Residue replacements in a nanobody against a Flavobacteriaceae nicotinate-nucleotide adenylyltransferase

The nanobody covers a surface made mostly of beta strands on nicotinate-nucleotide adenylyltransferase from Flavobacteriaceae, where exposed hydrophobic side chains lie among charged ones. All structures and binding outcomes described here are computational predictions, and none comes from an assay.

The target sequence, which may be a single domain, is: MVAFVVQLYAQDPIQLPEITVVAKNYKYLNQTDSKDATLPVKLLQQKVANYDVKSQDFYSENYDYYTVSFYIPEGKVFAEYDSEGNIIRTIERYKDIALPKEITSAILKRFPKWTITKDIYLIRYNEKDGSKMKYKIALENGMERLKVKLDGAGNFL

The starting nanobody is: QVQLVESVGGLVQPGDSLRLSCAASGPDFDRYAMAWFRQVPGKEREFVSHILLDWIIEYADSVEGRFTISRDSAKRTVYLQMNTLAPEDTAAYYCAAIPIHELDDPRGLNYASWGQGTLVTVSS

A model of the two together, with the target as the first chain:
């Protein structure tokens, strides 16, 4: 098992031919993609989904699985791949990213005079159960501080 | 297989702090996820905290903000810093470990290795 550091880069999404829809790790992208996710998060998720474990110097046909870590300034991804490069599971954590409208709206509705000062976005995915998302949000109102948690749908936890 | 040995617990007053440690023996410490559970006699063992690598951390709602899990790979040890202890925290505390690739639910009881448990008593 080897840790691997991925730098953020700008990219145009590669459009696969419509007929060749058997894209590796498409389920991961569908389960973790957020409509309002910021570009750095989307680019990192694309890199994780397209990571070619077989082409790496550490690859050996003797290993049943690989764990790979990806890092950008905004966050981290822990990914586990099988020997064919299919994602078994991921855990993602991002700091201080732009929040989806559903999340900001839920916060503003309940806390209209409060300001969001920090956020943590957590995603867990596995092939069996799909994805779960959580937000941890720091709020301030003058000298008062509050921390709240929401699920991916914007329900307070 | 990894063997786990918890530090000696103790008797403390409400509001006090206590730090538990769990020493892991065996190779490949960095390939294990670690957790703390606790059990009051007559009740089921309950999740307290979980750590995978140095940044994937979870807490039970009842301890979040008061307890801190950490690990030191050089010492092959996981820690539980327990602050603002209350009588409700009285329990036997257990360290648990599982190889990362076998981890399914960090809050579940399917850890591969368990310590013997150590008693923490917070006087009422």
């Amino acid at each position: 098992m080897v840790a691997f550091v991925v730098q953020l880069y700008a990219q145009d999404p590669i459009q696969l031919p419509e007929i060749t829809v058997v894209a590796k790790n498409y389920k991961y992208l569908n389960q973790t993609d957020s409509k309002d996710a910021t570009l750095p998060v989307k680019l990192l998720q694309q890199k994780v989904a397209n990571y070619d474990v077989k082409s790496q110097d550490f690859y050996s046909e003797n290993y049943d699985y690989y764990t790979v870590s990806f890092y950008i300034p905004e966050g981290k991804v822990f990914a586990e791949y099988d020997s064919e490069g299919n994602i078994i599971r991921t855990i993602e954590r991002y700091k201080d990213i732009a929040l989806p409208k559903e999340i900001t709206s839920a916060i503003l509705k309940r806390f209209p005079k409060w300001t969001i000062t920090k956020d943590i976005y957590l995603i867990r995915y596995n092939e069996k159960d799909g994805s779960k998302m959580k937000y941890k949000i720091a709020l301030e109102n003058g000298m008062e501080r509050l921390k709240v948690k929401l699920d991916g749908a914007g329900n307070f936890l | 297989q990894v063997q786990l040995v918890e530090s000696v617990g103790g008797l403390v007053q409400p509001g006090d702090s206590l730090r538990l440690s769990c020493a892991a023996s065996g190779p490949d410490f960095d390939r294990y996820a670690m957790a703390w559970f606790r059990q009051v006699p007559g009740k089921e063992r309950e999740f307290v905290s979980h750590i995978l690598l140095d940044w994937i951390i979870e807490y039970a709602d009842s301890v979040e903000g008061r307890f801190t899990i950490s690990r030191d790979s050089a010492k092959r040890t996981v820690y539980l810093q327990m602050n603002t202890l209350a009588p409700e925290d009285t329990a036997a505390y257990y360290c648990a470990a599982i190889p990362i690739h076998e981890l399914d639910d960090p809050r579940g009881l399917n850890y591969a290795s368990w310590g013997q448990g150590t008693l923490v008593t917070v006087s009422s």

Numbering runs sequentially along each chain and follows no antibody scheme. In the starting model, CDR2 residues L53, W55 and I56 gather around target F78, as does I100 of CDR3. Binder E58, D61 and E64 form salt bridges with a basic group of target residues, R124, K136 and K149. Every replacement is made in the binder, and each candidate is compared with the baseline, the best design up to that point.

The first candidate carries H101->R in CDR3, and the predicted effect on binding is strongly negative. In the baseline, the histidine rests against target Y65 and hydrogen bonds to it, whereas the variant has no reliable binding pose. Arginine may fit poorly where a compact ring sat, and it adds positive charge near target R89.

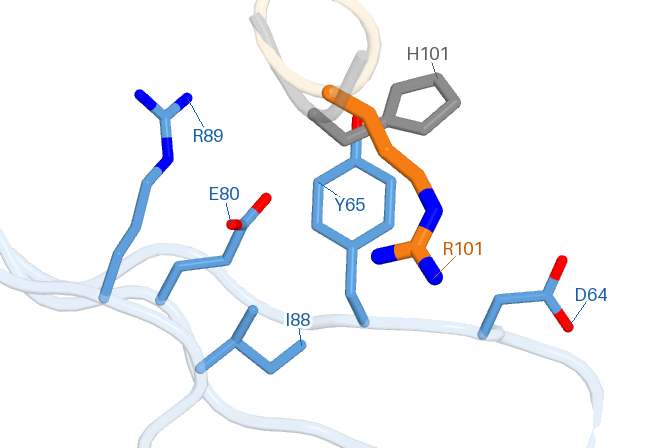
H101->R is shown with the old side chain in gray, the new one in orange, and target residues including Y65, E80 and R89 in blue. Throughout, dashed lines are the polar contacts of just the one model drawn; some don't hold up in repeat predictions, and the text doesn't count them.

Incorporating I56->L in CDR2 with H101->Y and N110->P in CDR3 is predicted to reduce affinity greatly. Binder I56 originally lies against target F78 and I91, H101 engages target Y65, and N110 has no lasting contact. The variant cannot be placed with confidence. Altered packing or a loop constrained by proline could be responsible, but the effects cannot be separated.

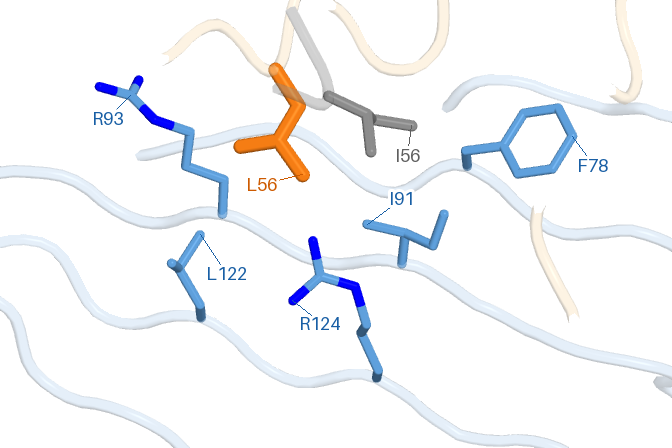
I56->L is shown with target F78, I91, R93, L122 and R124.

The combination of R31->F in CDR1, I56->L and H101->R is expected to weaken the complex severely. Binder R31 has no stable target contact to lose, and no dependable pose emerges to show what phenylalanine might add. H101->R is already damaging alone and may be enough to account for the result.

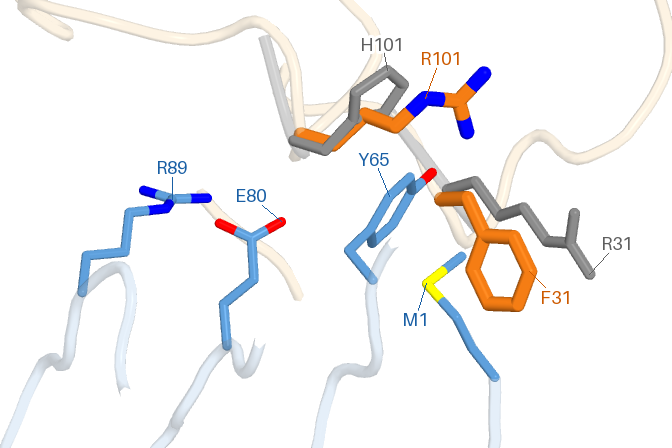
R31->F and H101->R are overlaid on the baseline pose, with target M1, Y65, E80 and R89.

The variant with R31->W, L53->N in CDR2 and L103->G in CDR3 is predicted to bind the target worse. Baseline L53 leans on target F78, while binder L103 only grazes target R89. The new pose is uncertain. A polar amide is plausibly a poorer neighbor than leucine for a phenyl ring, although the other replacements may contribute.

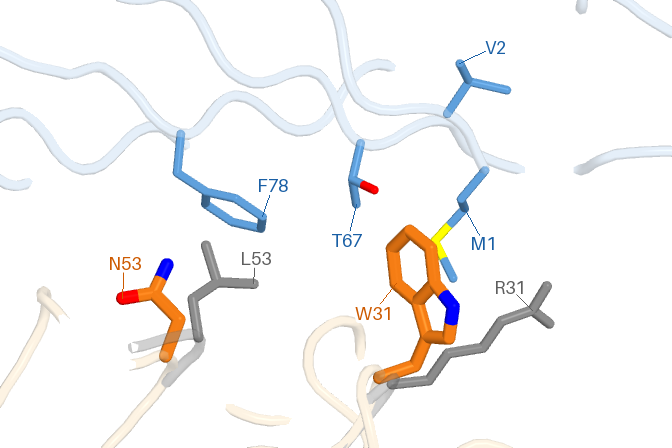
R31->W and L53->N are overlaid on the baseline pose, with target M1, V2, T67 and F78.

With L52->W, W55->F and I56->F present in CDR2, the binder's modelled hold on the target loosens sharply. Binder W55 normally spreads across target K76, V77, F78 and R93, with I56 beside it on the hydrophobic surface, and binder L52 brushes target R89 and I91. No convincing pose is found for the variant. All the new side chains are hydrophobic, which suggests that size and shape also matter here.

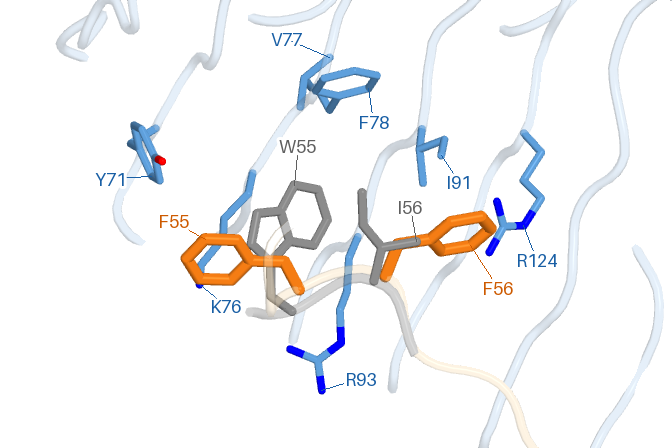
W55->F and I56->F are overlaid on the baseline pose, with target residues including K76, F78, I91 and R93.

If I56->Y alone is engineered into the binder, the target is predicted to find it a tighter partner. Isoleucine contacts target F78 and I91, whereas tyrosine lies against target I91 and L122. The pose shifts, bringing binder L52, L53 and W55 onto target I91 and breaking the salt bridge between binder E58 and target R124. The broader hydrophobic packing appears to outweigh the lost ion pair, and this candidate becomes the baseline.

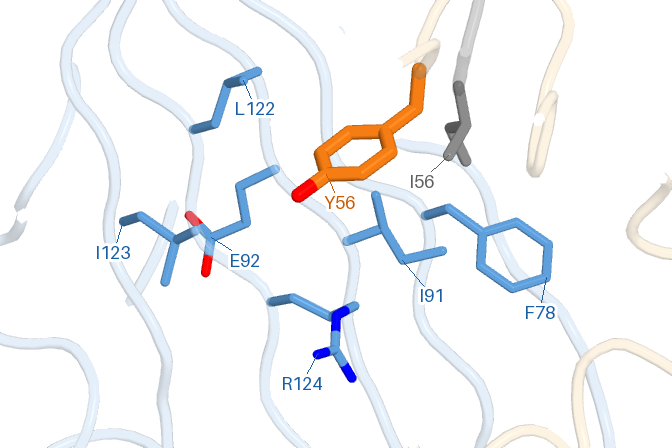
I56->Y is shown with target residues including F78, I91, L122 and R124.

The computed effect of D104->E, G108->S and N110->G, all in CDR3, is positive. Binder position 104 remains close to the like charge of target D129, and binder positions 108 and 110 make no steady contact before or after. Elsewhere, binder W55 gains packing against target E92. The contacts at the replaced sites do not explain the gain, which may come from loop conformation. All three replacements are carried forward.

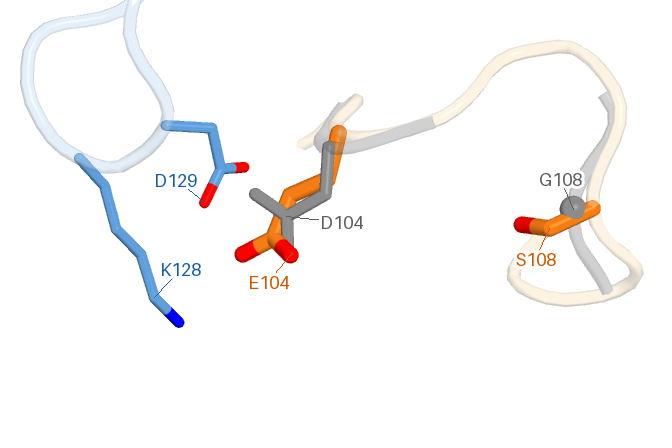
D104->E and G108->S are shown with target K128 and D129.

Incorporating L53->E, Y56->F and E58->D into CDR2 is expected to reduce affinity greatly. In the current baseline, L53 covers target F78 and I91, binder Y56 meets target I91, E92, L122 and R124, and binder E58 pairs with target K134. The variant has no trustworthy pose. Placing a carboxylate on the hydrophobic patch is a likely cost, but the missing hydroxyl and the shorter acid may also matter.

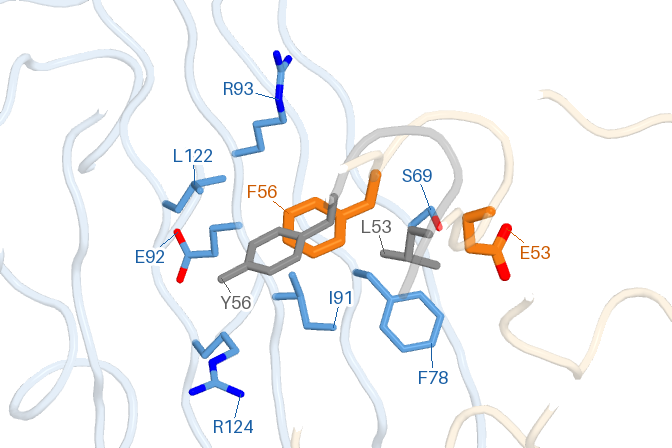
Y56->F and L53->E are shown with target residues including F78, I91, E92, L122 and R124.

Together, L52->G and Y59->T in CDR2 and E102->D in CDR3 are expected to weaken the complex severely. Binder L52 sits against target I91, while binder Y59 and E102 only skim target K149 and R89, respectively. The variant's position on the target is unresolved. Glycine removes a packing side chain and frees the backbone, making it a reasonable suspect, though it is not tested alone.

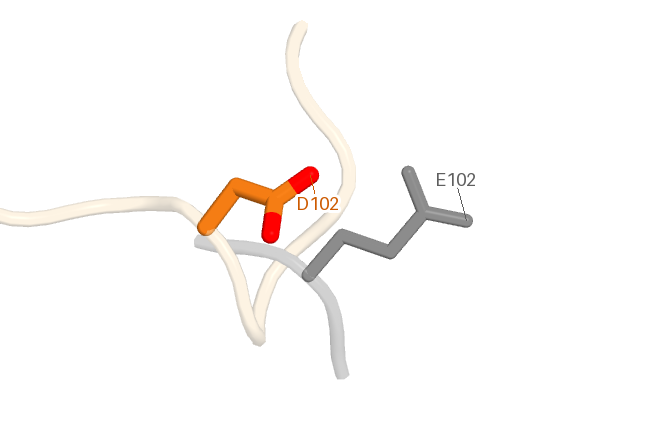
E102->D is shown, with no target residue near enough to be drawn.

The variant with Y56->K, Y59->E and I100->L is predicted to bind the target far worse. It gives up the ring of binder Y56, which stretches from target I91 to R124. It also changes the branching of binder I100, which touches target F78 and makes a backbone hydrogen bond to target R89. Lysine could be repelled by target R124, but without a reliable pose this remains an inference.

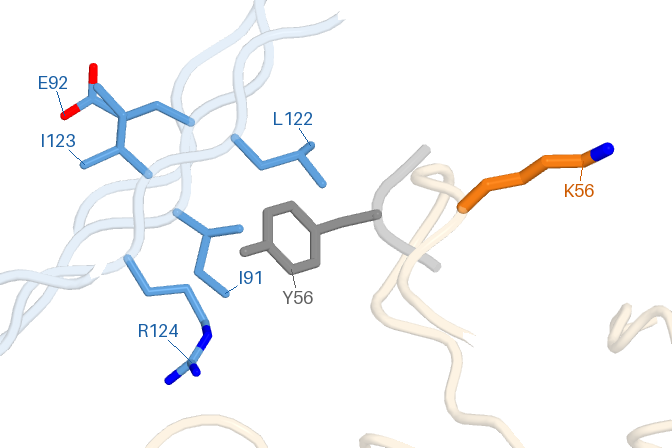
Y56->K is overlaid on the baseline pose, with target I91, E92, L122, I123 and R124.

Provided Y59->W, E102->Y and L103->A are present, the binder's predicted hold loosens greatly. The nanobody adopts a different pose, in which its Y102 lies on target S69 and Y71 and its W59 has no lasting contact. Binder L103 previously made a backbone hydrogen bond to target R89, whereas the alanine bonds backbone to backbone with target S69 and touches target F70. These new contacts apparently fail to compensate for leaving the earlier arrangement.

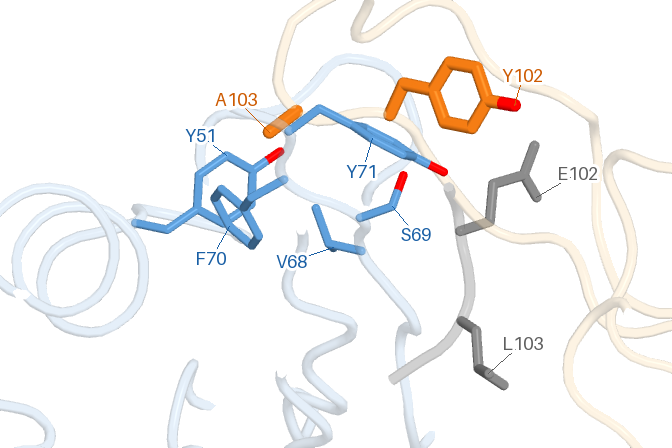
L103->A and E102->Y are shown with the baseline binder overlaid on the new pose, near target residues including S69, F70 and Y71.

If L52->M in CDR2 and E104->S and R107->H in CDR3 are engineered into the binder, the target is expected to find it a tighter partner. Methionine keeps the contact with target I91. Serine hydrogen bonds to target D129, where glutamate set one negative charge beside another. Histidine lightly touches target R124 and replaces an arginine that sat close to the positive target K134.

Elsewhere, binder E58 regains its salt bridge with target R124, and binder Y56 and E64 add packing against target I123 and K149, respectively, while binder I100 leaves target F78. Relief of charge repulsion is a plausible explanation, although no single replacement can be credited. This candidate becomes the baseline.

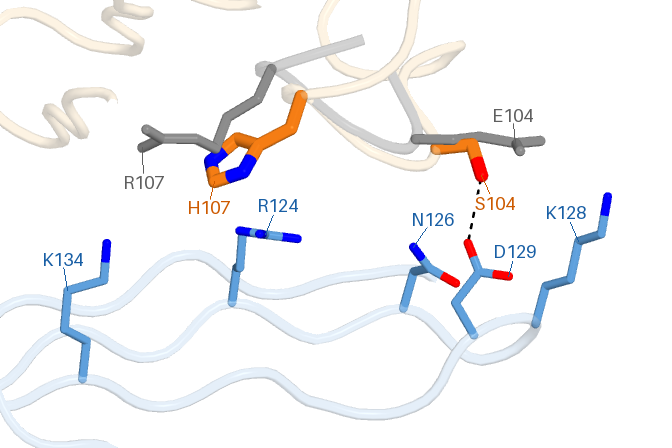
E104->S and R107->H are shown with target R124, N126, K128, D129 and K134.

The predicted effect of L109->P in CDR3 is about neutral. Neither side chain makes a persistent contact with the target, and the loop seems to tolerate proline's restricted backbone at this point. The baseline keeps its leucine.

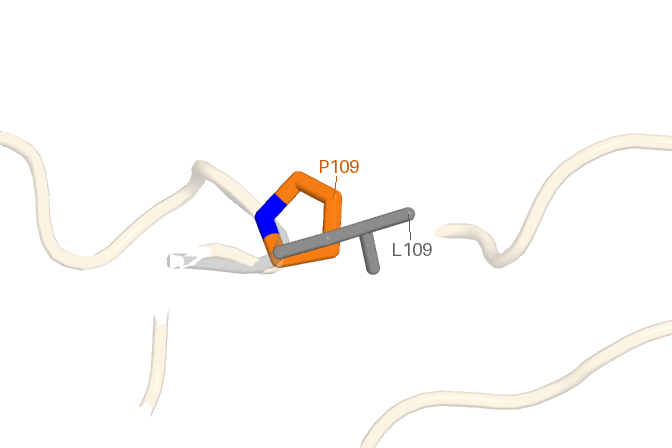
L109->P is shown, with no target residue within drawing distance.

Incorporating Y56->N is predicted to reduce affinity greatly. The baseline tyrosine lies across target I91, E92, L122, I123 and R124, and the asparagine variant has no well-defined pose. This lone replacement shows how much the modelled complex depends on the position. A small amide probably cannot cover the surface that the ring spans.

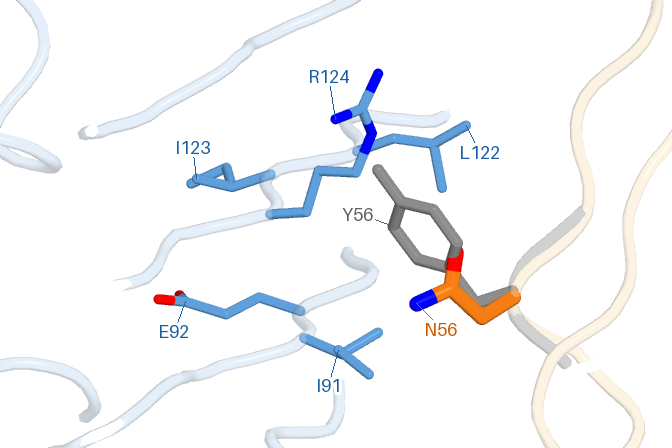
Y56->N is overlaid on the baseline pose, with target I91, E92, L122, I123 and R124.

Y59->R is expected to weaken the complex with the target. The tyrosine only grazes target K149, whereas arginine makes a backbone hydrogen bond to it but brings positive charge near target K136. Binder E64 loses its salt bridge with target K136 and its packing against target K149, and binder Y56 slips off target I123. Repulsion and these losses seem to outweigh the gains, which include a backbone hydrogen bond between binder H101 and target E80.

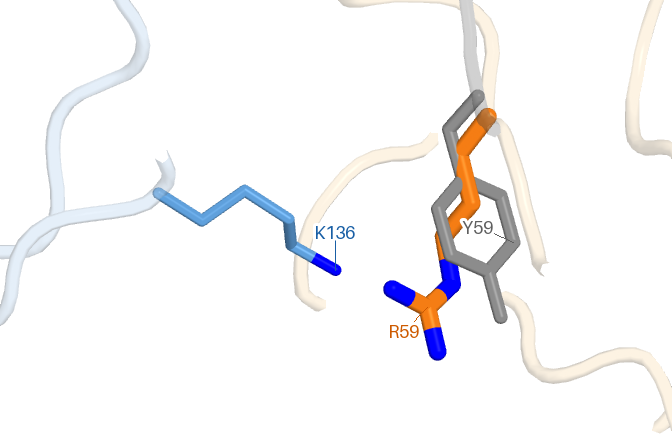
Y59->R is shown with target K136.

The variant with W55->H, Y56->I and I57->N in CDR2 is computed to bind the target far worse. In the baseline, W55 covers target K76, F78, I91, E92 and R93, binder Y56 extends that coverage to target R124, and binder I57 just reaches target L122. No reliable pose remains. Isoleucine at binder position 56 supports a pose in the starting design, so the smaller ring at 55 or the polar residue at 57 probably adds to the loss.

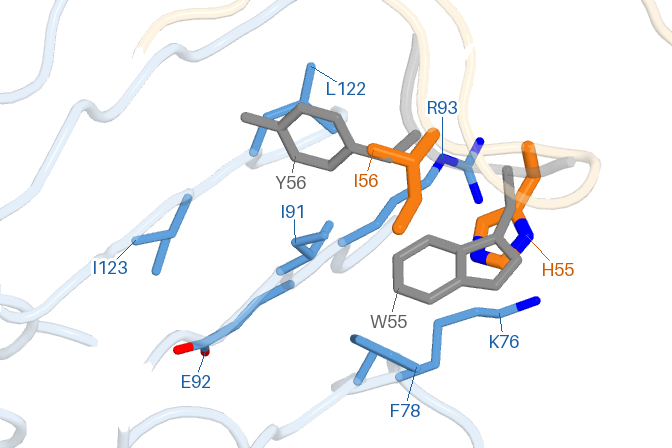
Y56->I and W55->H are overlaid on the baseline pose, with target residues including K76, F78, I91, R93 and L122.

The best design overall carries L52->M, I56->Y, D104->S, R107->H, G108->S and N110->G. It is predicted to bind far better than the starting nanobody, and its interface is modelled with confidence. Its sequence is: QVQLVESVGGLVQPGDSLRLSCAASGPDFDRYAMAWFRQVPGKEREFVSHIMLDWYIEYADSVEGRFTISRDSAKRTVYLQMNTLAPEDTAAYYCAAIPIHELSDPHSLGYASWGQGTLVTVSS

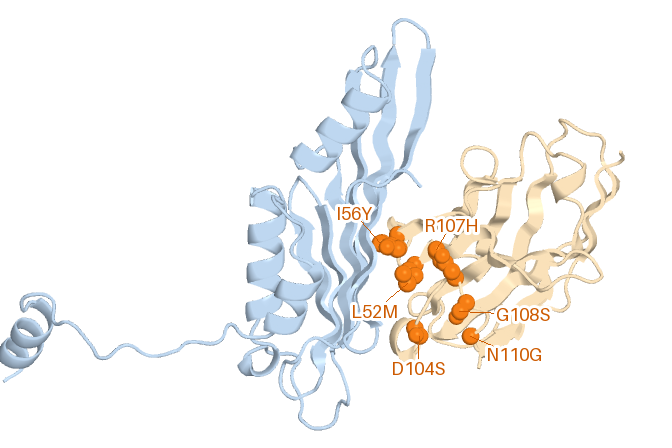
The final complex is shown with the target in pale blue, the binder in pale orange, and side chains that differ from the start as orange spheres.

The predictions favor a binder whose CDR2 covers the hydrophobic patch formed by target F78, I91 and L122. This means methionine or leucine at binder position 52, leucine at 53, tryptophan at 55 and tyrosine at 56. The evidence is most direct for the tyrosine, which outperforms both isoleucine and asparagine in single replacements. Around the patch, the favored design uses its acidic E58, D61 and E64 to pair with target R124, K134, K136 and K149.

In CDR3, the predictions favor keeping H101 against target Y65 and E80, along with backbone hydrogen bonds from binder positions 100, 101 and 103 to target R89. A small neutral hydrogen bond donor at binder position 104 and less positive charge at 107 appear helpful, though they are only assessed in combination. The models disfavor arginine at binder positions 59 and 101 and a small polar residue at 56. Less directly, they also argue against shrinking W55 or putting glycine, polar or charged residues in place of the hydrophobic side chains at binder positions 52 and 53.